Mutating a minibinder against a thiamine biosynthesis sulfur transfer protein

The target, a sulfur transfer protein from Thermodesulfobacteriota: MPIDLRCFATLAPLMPANAGAFPIAPGETALELVRRLDIPLEEIKLVFVNGAAASLDTVLADGDRVGIFPPVGGG

The starting 74-residue minibinder: SAFVAAMSPAAKRRLWRRLARMFGVKLNQLAAVVKKAGGRDPASRTSSSTKRAVKRLLDDFERISDAMEVVSKS

A model of the two together, with the target as the first chain:
Amino acid sequence: MPIDLRCFATLAPLMPANAGAFPIAPGETALELVRRLDIPLEEIKLVFVNGAAASLDTVLADGDRVGIFPPVGGG
Amino acid sequence: SAFVAAMSPAAKRRLWRRLARMFGVKLNQLAAVVKKAGGRDPASRTSSSTKRAVKRLLDDFERISDAMEVVSKS
Repeated sequence: MPIDLRCFATLAPLMPANAGAFPIAPGETALELVRRLDIPLEEIKLVFVNGAAASLDTVLADGDRVGIFPPVGGG
Repeated sequence: SAFVAAMSPAAKRRLWRRLARMFGVKLNQLAAVVKKAGGRDPASRTSSSTKRAVKRLLDDFERISDAMEVVSKS
């Protein structure tokens, strides 16, 4: 079952075409997700899941809303 | 938008940098909100006012991010 994925600002070009219904594997973590997206970890300041900050070891579930934020704006 | 597409390359770069600065300021605000709420949530103490503030910040991020993408594609 998919997640709703949003990559912000400088990360937006890295969003897959199916980001709004992005498939995840059972037990997939946020770290595994960002690696599948080919997003370097240094380009990630914050990951949000369902309106809350999440660690990279957070296990994702079907229907999660995931936001990935880069270190832009004077960081 | 047609207004942005008509801007000079220099004006577009200035606008993009301004949008990026706005994004960074709001990201720092989000980080502060998360820290104030305890930075974790095993037994949530996140108030409804905090949840609304986070939602407003997330909406702002979407608008700023969309604007930055429009500028970069124009």

The target's site has hydrophobic strand residues Phe8, Leu46, Phe48 and Phe69, positive charges at Arg6 and Lys45, and loops around Ala9, Ala53 and Val72. The binder covers it with helices 2 and 3. All structures and binding effects here are computed and would need checking by experiment. Each trial mutates the current lead, initially the starting binder, and is compared with it.

Trial 1. After G24S+N28L+L30R, the binder is predicted to bind far more loosely, with no reliable pose. In helix 2, Leu30 rests on target Leu46 and Phe48, Asn28 hydrogen-bonds to target Lys45, and Gly24 grazes target Val72. A charge on that hydrophobic patch and a lost hydrogen bond could both hurt, but their effects can't be separated.

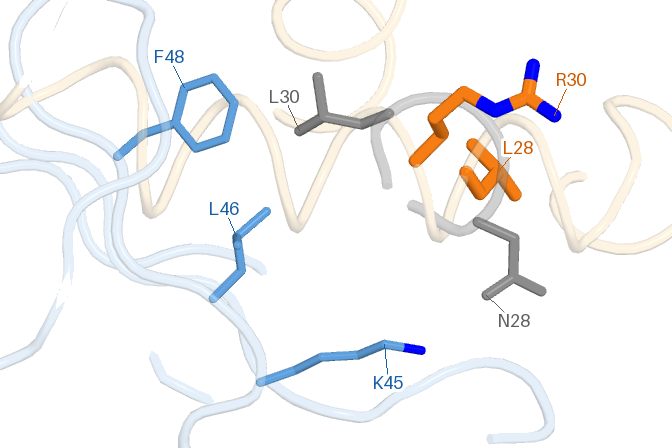
L30R and N28L laid onto the earlier pose, with old side chains gray, new ones orange, and target Lys45, Leu46 and Phe48 blue. Each close-up shows one of several predicted models, with close polar atoms joined by dashes; the description keeps to bonds found in a majority of the models.

Trial 2. According to the structural model, L27I decreases binding. Leu27 in helix 2 lies against target Lys45 and Phe69, whereas the isoleucine variant can't be placed with confidence. Both residues are hydrophobic, so shape may matter, though the contacts don't show how.

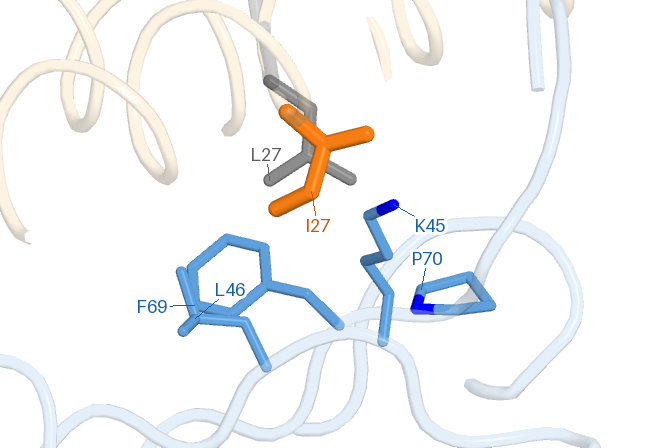
L27I beside target Lys45 and Phe69.

Trial 3. Our calculations indicate that V54I favors complex formation, making this the current lead. Both side chains reach from helix 3 to target Phe48, and isoleucine's extra carbon probably covers the ring better.

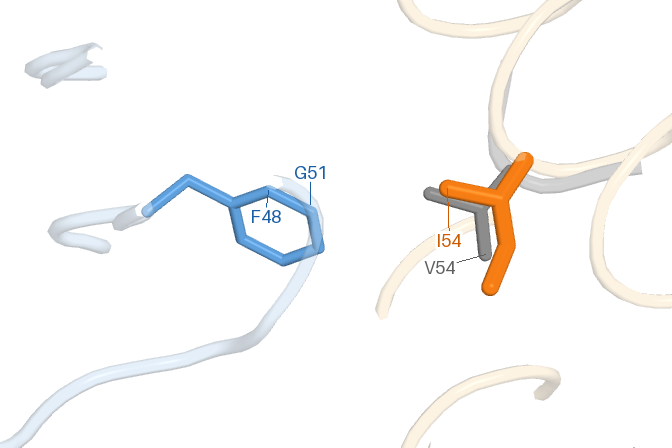
V54I with target Phe48 and Gly51.

Trial 4. Taken on its own, E62W is predicted to disfavor binding strongly. Glu62 in helix 3 sits against target Phe8, and no dependable pose remains with tryptophan. The indole may be too bulky, and it removes a negative charge near target Arg6.

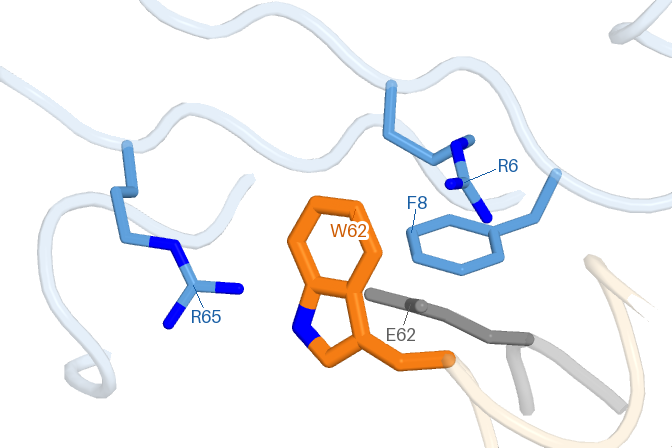
E62W near target Arg6 and Phe8.

Trial 5. After A20S+F23P+E62D, predicted binding is far weaker and the pose uncertain. Ala20 has no steady contact, but Phe23 nestles among target Phe8, Ala9, Phe69 and Pro70. Proline removes that ring and probably distorts helix 2, although shortening Glu62 beside target Phe8 may contribute.

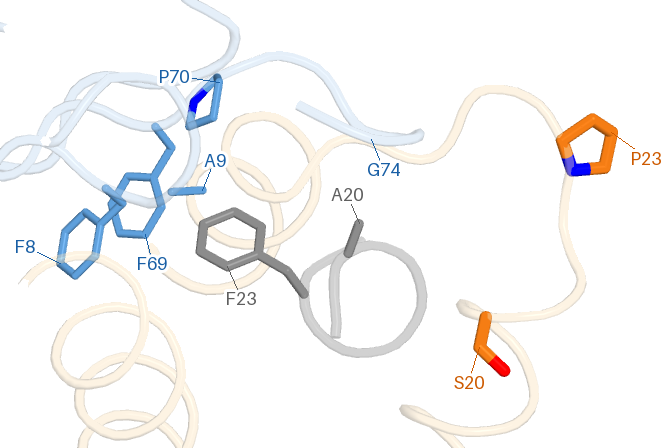
F23P and A20S laid onto the earlier pose, with target Phe8, Ala9, Phe69 and Pro70.

Trial 6. In the model, F61I+D66E greatly increases binding and becomes the current lead. In helix 3, Ile61 keeps the contacts with target Phe8 and Phe69, while Glu66 forms a salt bridge to target Arg6 that Asp66 lacks in the previous lead. Binder Leu58 also gains target Phe69 as binder Phe23 loses it. Repacking, charge pairing or both could be responsible.

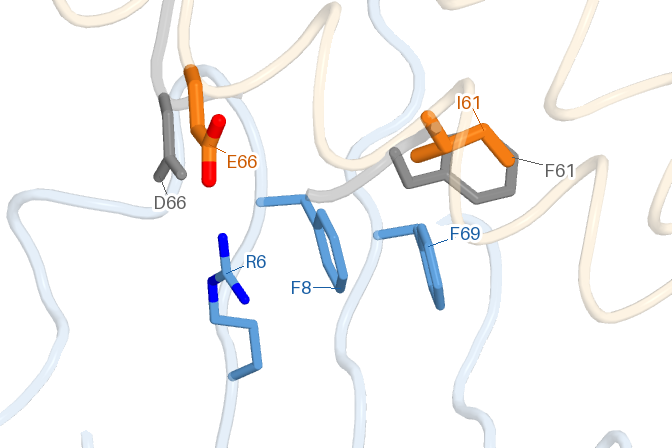
F61I and D66E with target Arg6, Phe8 and Phe69.

Trial 7. Our calculations indicate that F23L+G24S+I54V strongly disfavors complex formation, leaving no clear pose. It removes the ring lying on target Phe8, Ala9, Pro70 and Val72, adds a side chain where glycine skims the target, and undoes the helpful V54I. Any of these could contribute.

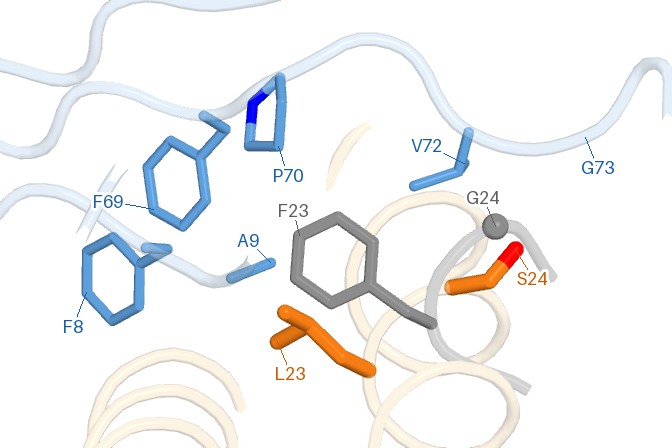
F23L and G24S near target Phe8, Pro70, Val72 and Gly73.

Trial 8. Taken together, A20Q+E62A+S65Q appears to disfavor binding heavily in the model, which finds no convincing pose. Ala62 can't keep the salt bridge that Glu62 now makes with target Arg6. Glutamine may also be too long to replace Ser65, which hydrogen-bonds to the backbone of target Ala9, or Ala20, which brushes target Val72.

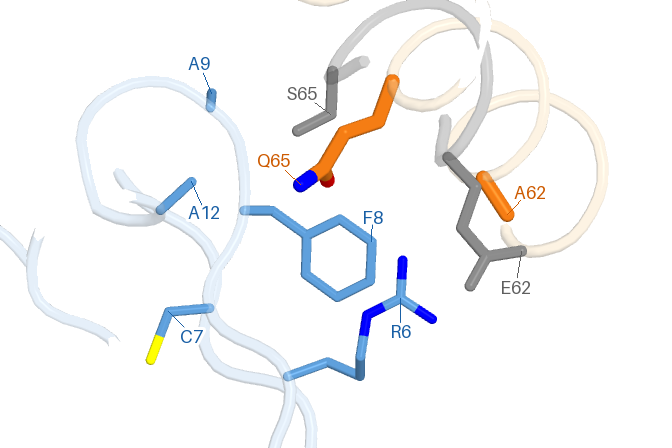
S65Q and E62A with target Arg6, Phe8 and Ala9.

Trial 9. After F23Y, the binder is expected to bind tighter, and it becomes the current lead. Tyr23 gives up target Phe8, keeps target Ala9, Pro70 and Val72, and adds a hydrogen bond to the Pro70 backbone. The hydroxyl plausibly gives the ring a polar anchor.

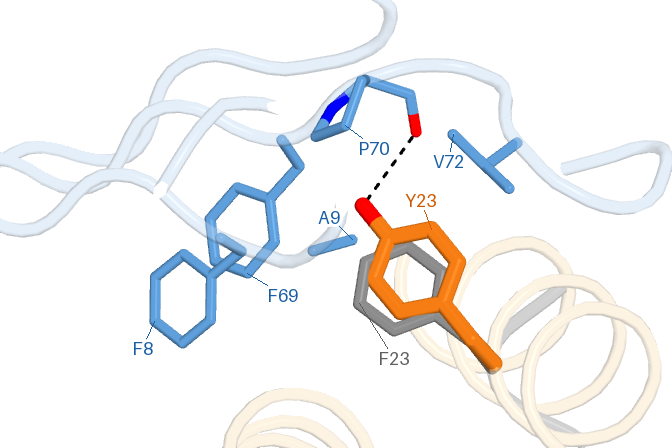
F23Y among target Ala9, Pro70 and Val72.

Trial 10. According to the model, A20L+L27V+R40P increases binding, so all three carry forward. Leu20 presses on target Val72, which alanine only grazes. In the binder's loop, Pro40 settles onto target Ala54 and Ser55, replacing arginine's faint touch on target Ala53. Val27 keeps only target Lys45 among leucine's partners, so the new packing at 20 and 40 seems the likelier source of the gain.

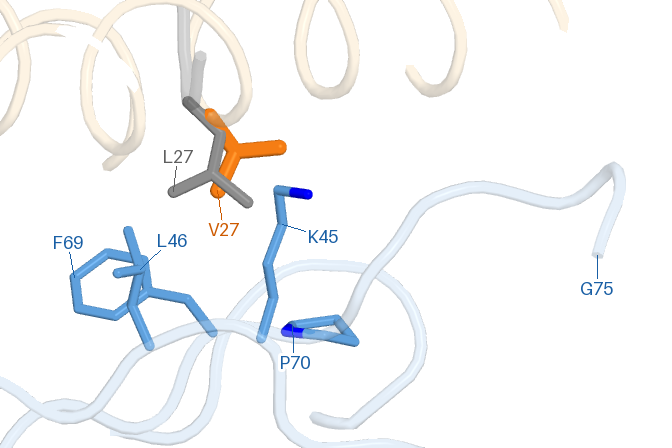
L27V with target Lys45, Leu46 and Phe69.

Trial 11. Our calculations indicate that D41Q+T46L+E66D favors complex formation, giving a new current lead. In the loop, Gln41 turns a glancing contact with target Ala53 into a backbone-to-backbone hydrogen bond, and Leu46 just reaches target Ala52. Asp66 retains the salt bridge to target Arg6, which binder Ser65 now hydrogen-bonds too. The loop may sit better, but no mutation is tested alone.

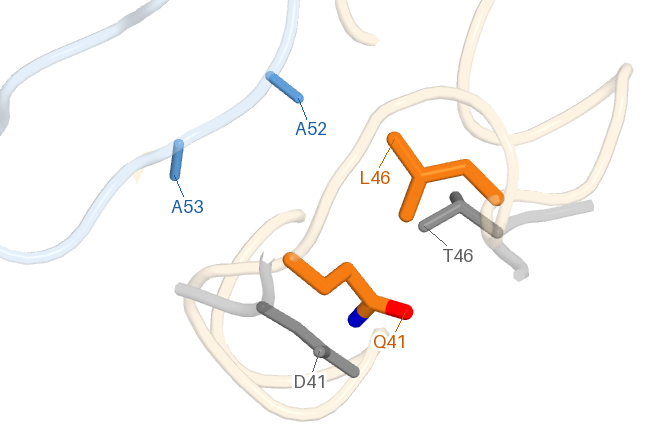
D41Q and T46L beside target Ala52 and Ala53.

Trial 12. As a set, V27W+L46V+I61F is predicted to disfavor binding strongly. Trp27 trades target Phe69 for Val72, while Val46 and Phe61 keep the same partners. Binder Leu58 loses target Phe48, and hydrogen bonds to target Lys45 and Arg6 disappear. The two larger rings may be shifting the helices.

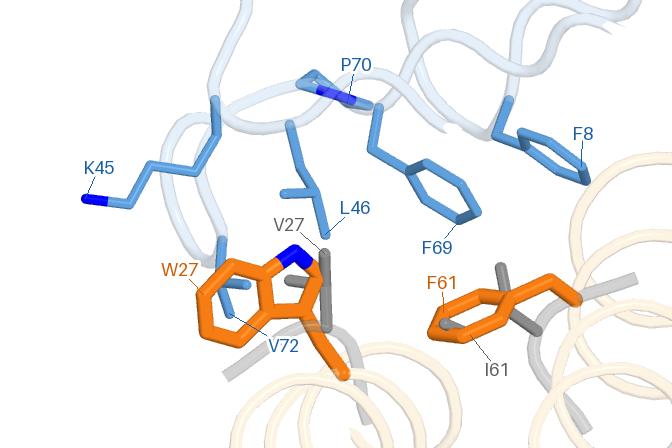
V27W and I61F with target Phe8, Lys45, Phe69 and Val72.

Trial 13. After N28D+P40F+D66S, the binder is expected to bind as before, so the current lead stays. Asp28 turns a hydrogen bond with target Lys45 into a salt bridge, Ser66 loses the bridge to target Arg6, and Phe40 covers the same target loop as proline. Gains and losses may cancel.

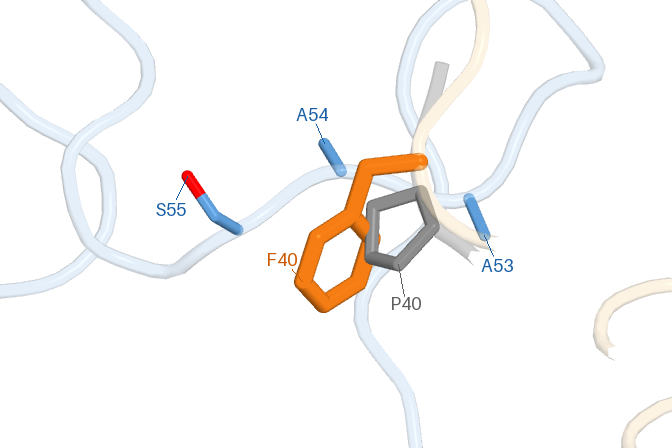
P40F beside target Ala53, Ala54 and Ser55.

Trial 14. According to the model, Y23E decreases binding. Glu23 hydrogen-bonds to the backbone of target Ala9 but lets go of target Pro70 and Val72, and binder Ser65 loses its own bond to that alanine. A polar contact apparently can't replace the ring's packing.

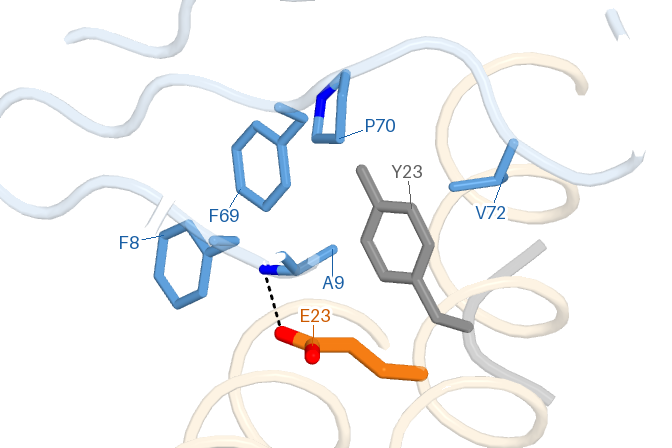
Y23E with target Ala9, Pro70 and Val72.

Trial 15. Our calculations indicate that P40H is neutral toward complex formation, and it isn't kept. Histidine lies along target Ala53, Ala54 and Ser55 just as proline does. Binder Gln41 loses its backbone hydrogen bond, suggesting that bond is dispensable.

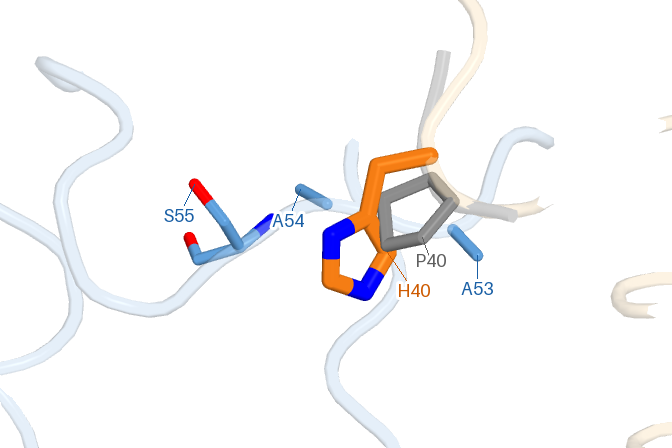
P40H beside target Ala53, Ala54 and Ser55.

Trial 16. On its own, V27L appears binding-neutral in the model, leaving the current lead in place. Leucine stays on target Lys45 and swaps target Phe69 for Pro71. Binder Asn28 loses its hydrogen bond to that lysine at no evident cost.

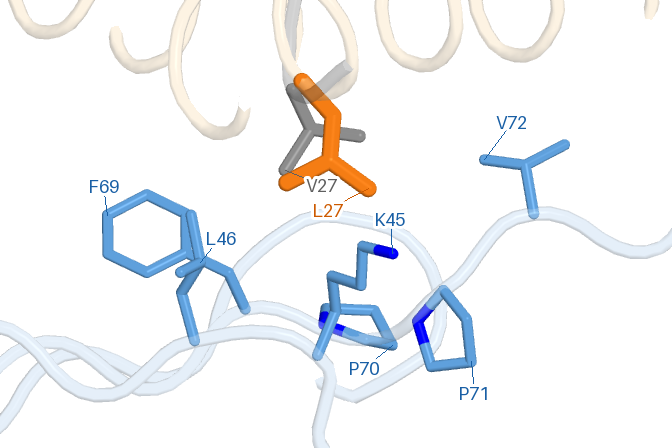
V27L with target Lys45, Phe69 and Pro71.

Trial 17. After L30M, predicted binding is about the same, so leucine stays. Methionine keeps target Leu46 and Phe48 and also reaches target Phe69. Its greater flexibility may offset the added contact.

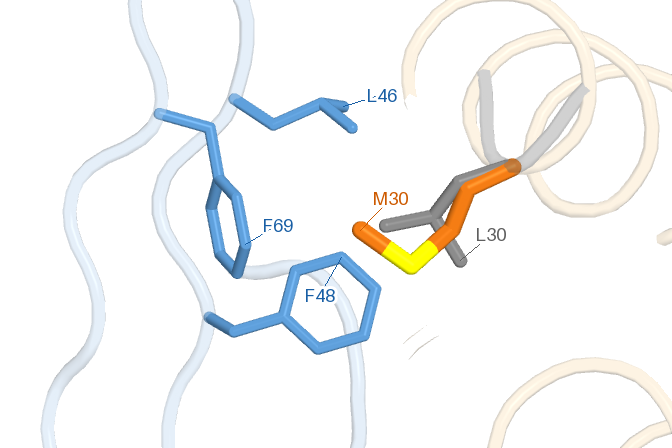
L30M with target Leu46, Phe48 and Phe69.

Trial 18. According to the model, R13K+V27L+S65D leaves binding essentially unaffected and isn't carried forward. Position 13 has no steady contact either way, and Leu27 keeps valine's partners. Asp65 forms a salt bridge with target Arg6 while binder Glu69 loses one, so one acid may simply replace another.

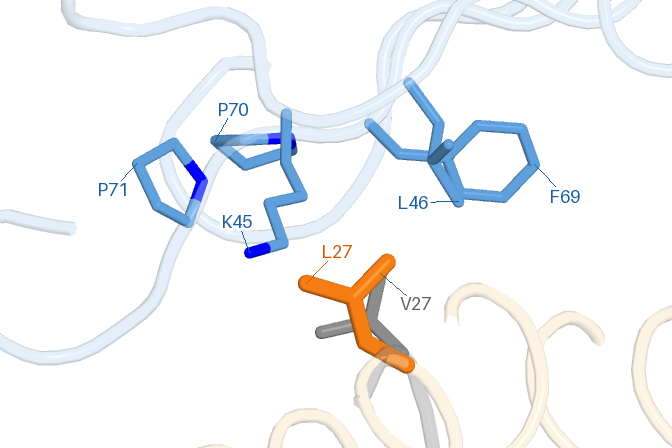
V27L near target Lys45, Leu46 and Phe69.

The best design overall comes from trial 11 and is predicted to bind far better than the start. It carries A20L+F23Y+L27V+R40P+D41Q+T46L+V54I+F61I, with position 66 back at aspartate.

Its sequence: SAFVAAMSPAAKRRLWRRLLRMYGVKVNQLAAVVKKAGGPQPASRLSSSTKRAIKRLLDDIERISDAMEVVSKS

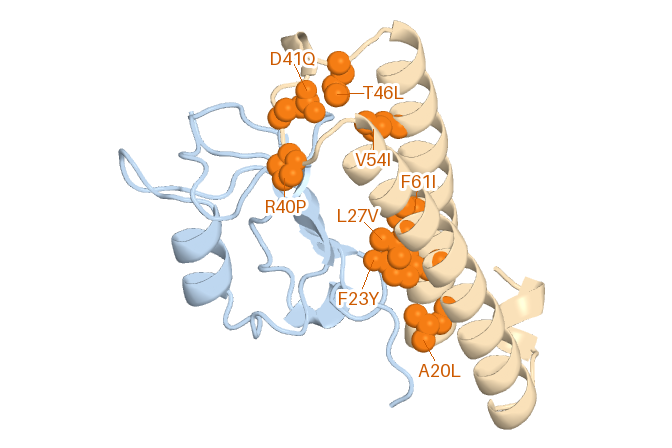
The final complex, with the target pale blue, the binder pale orange and side chains that differ from the start as orange spheres.

For this target, the predictions favor a binder with medium-sized aliphatic residues over the exposed phenylalanines: Leu or Met at 30, Ile at 54, Leu at 58 and probably Ile at 61. Position 23 does best with tyrosine, which both packs on and hydrogen-bonds to target Pro70. Position 27 accepts Val or Leu, yet Ile fares worse in the starting design, so branching alone is no guide.

Around that core, the predictions favor acids at binder 62, 66 and 69 facing target Arg6, and a short Ser or Asp at 65 for the backbone of target Ala9. Binder Leu20 and Pro40 extend the packing, with Phe or His also tolerated at 40. The clearest things to avoid are Glu at 23 and Trp at 62. Pro or Leu at 23, Ser at 24, Trp at 27, Arg at 30 and Gln at 65 are also suspect, though each is seen only alongside other mutations.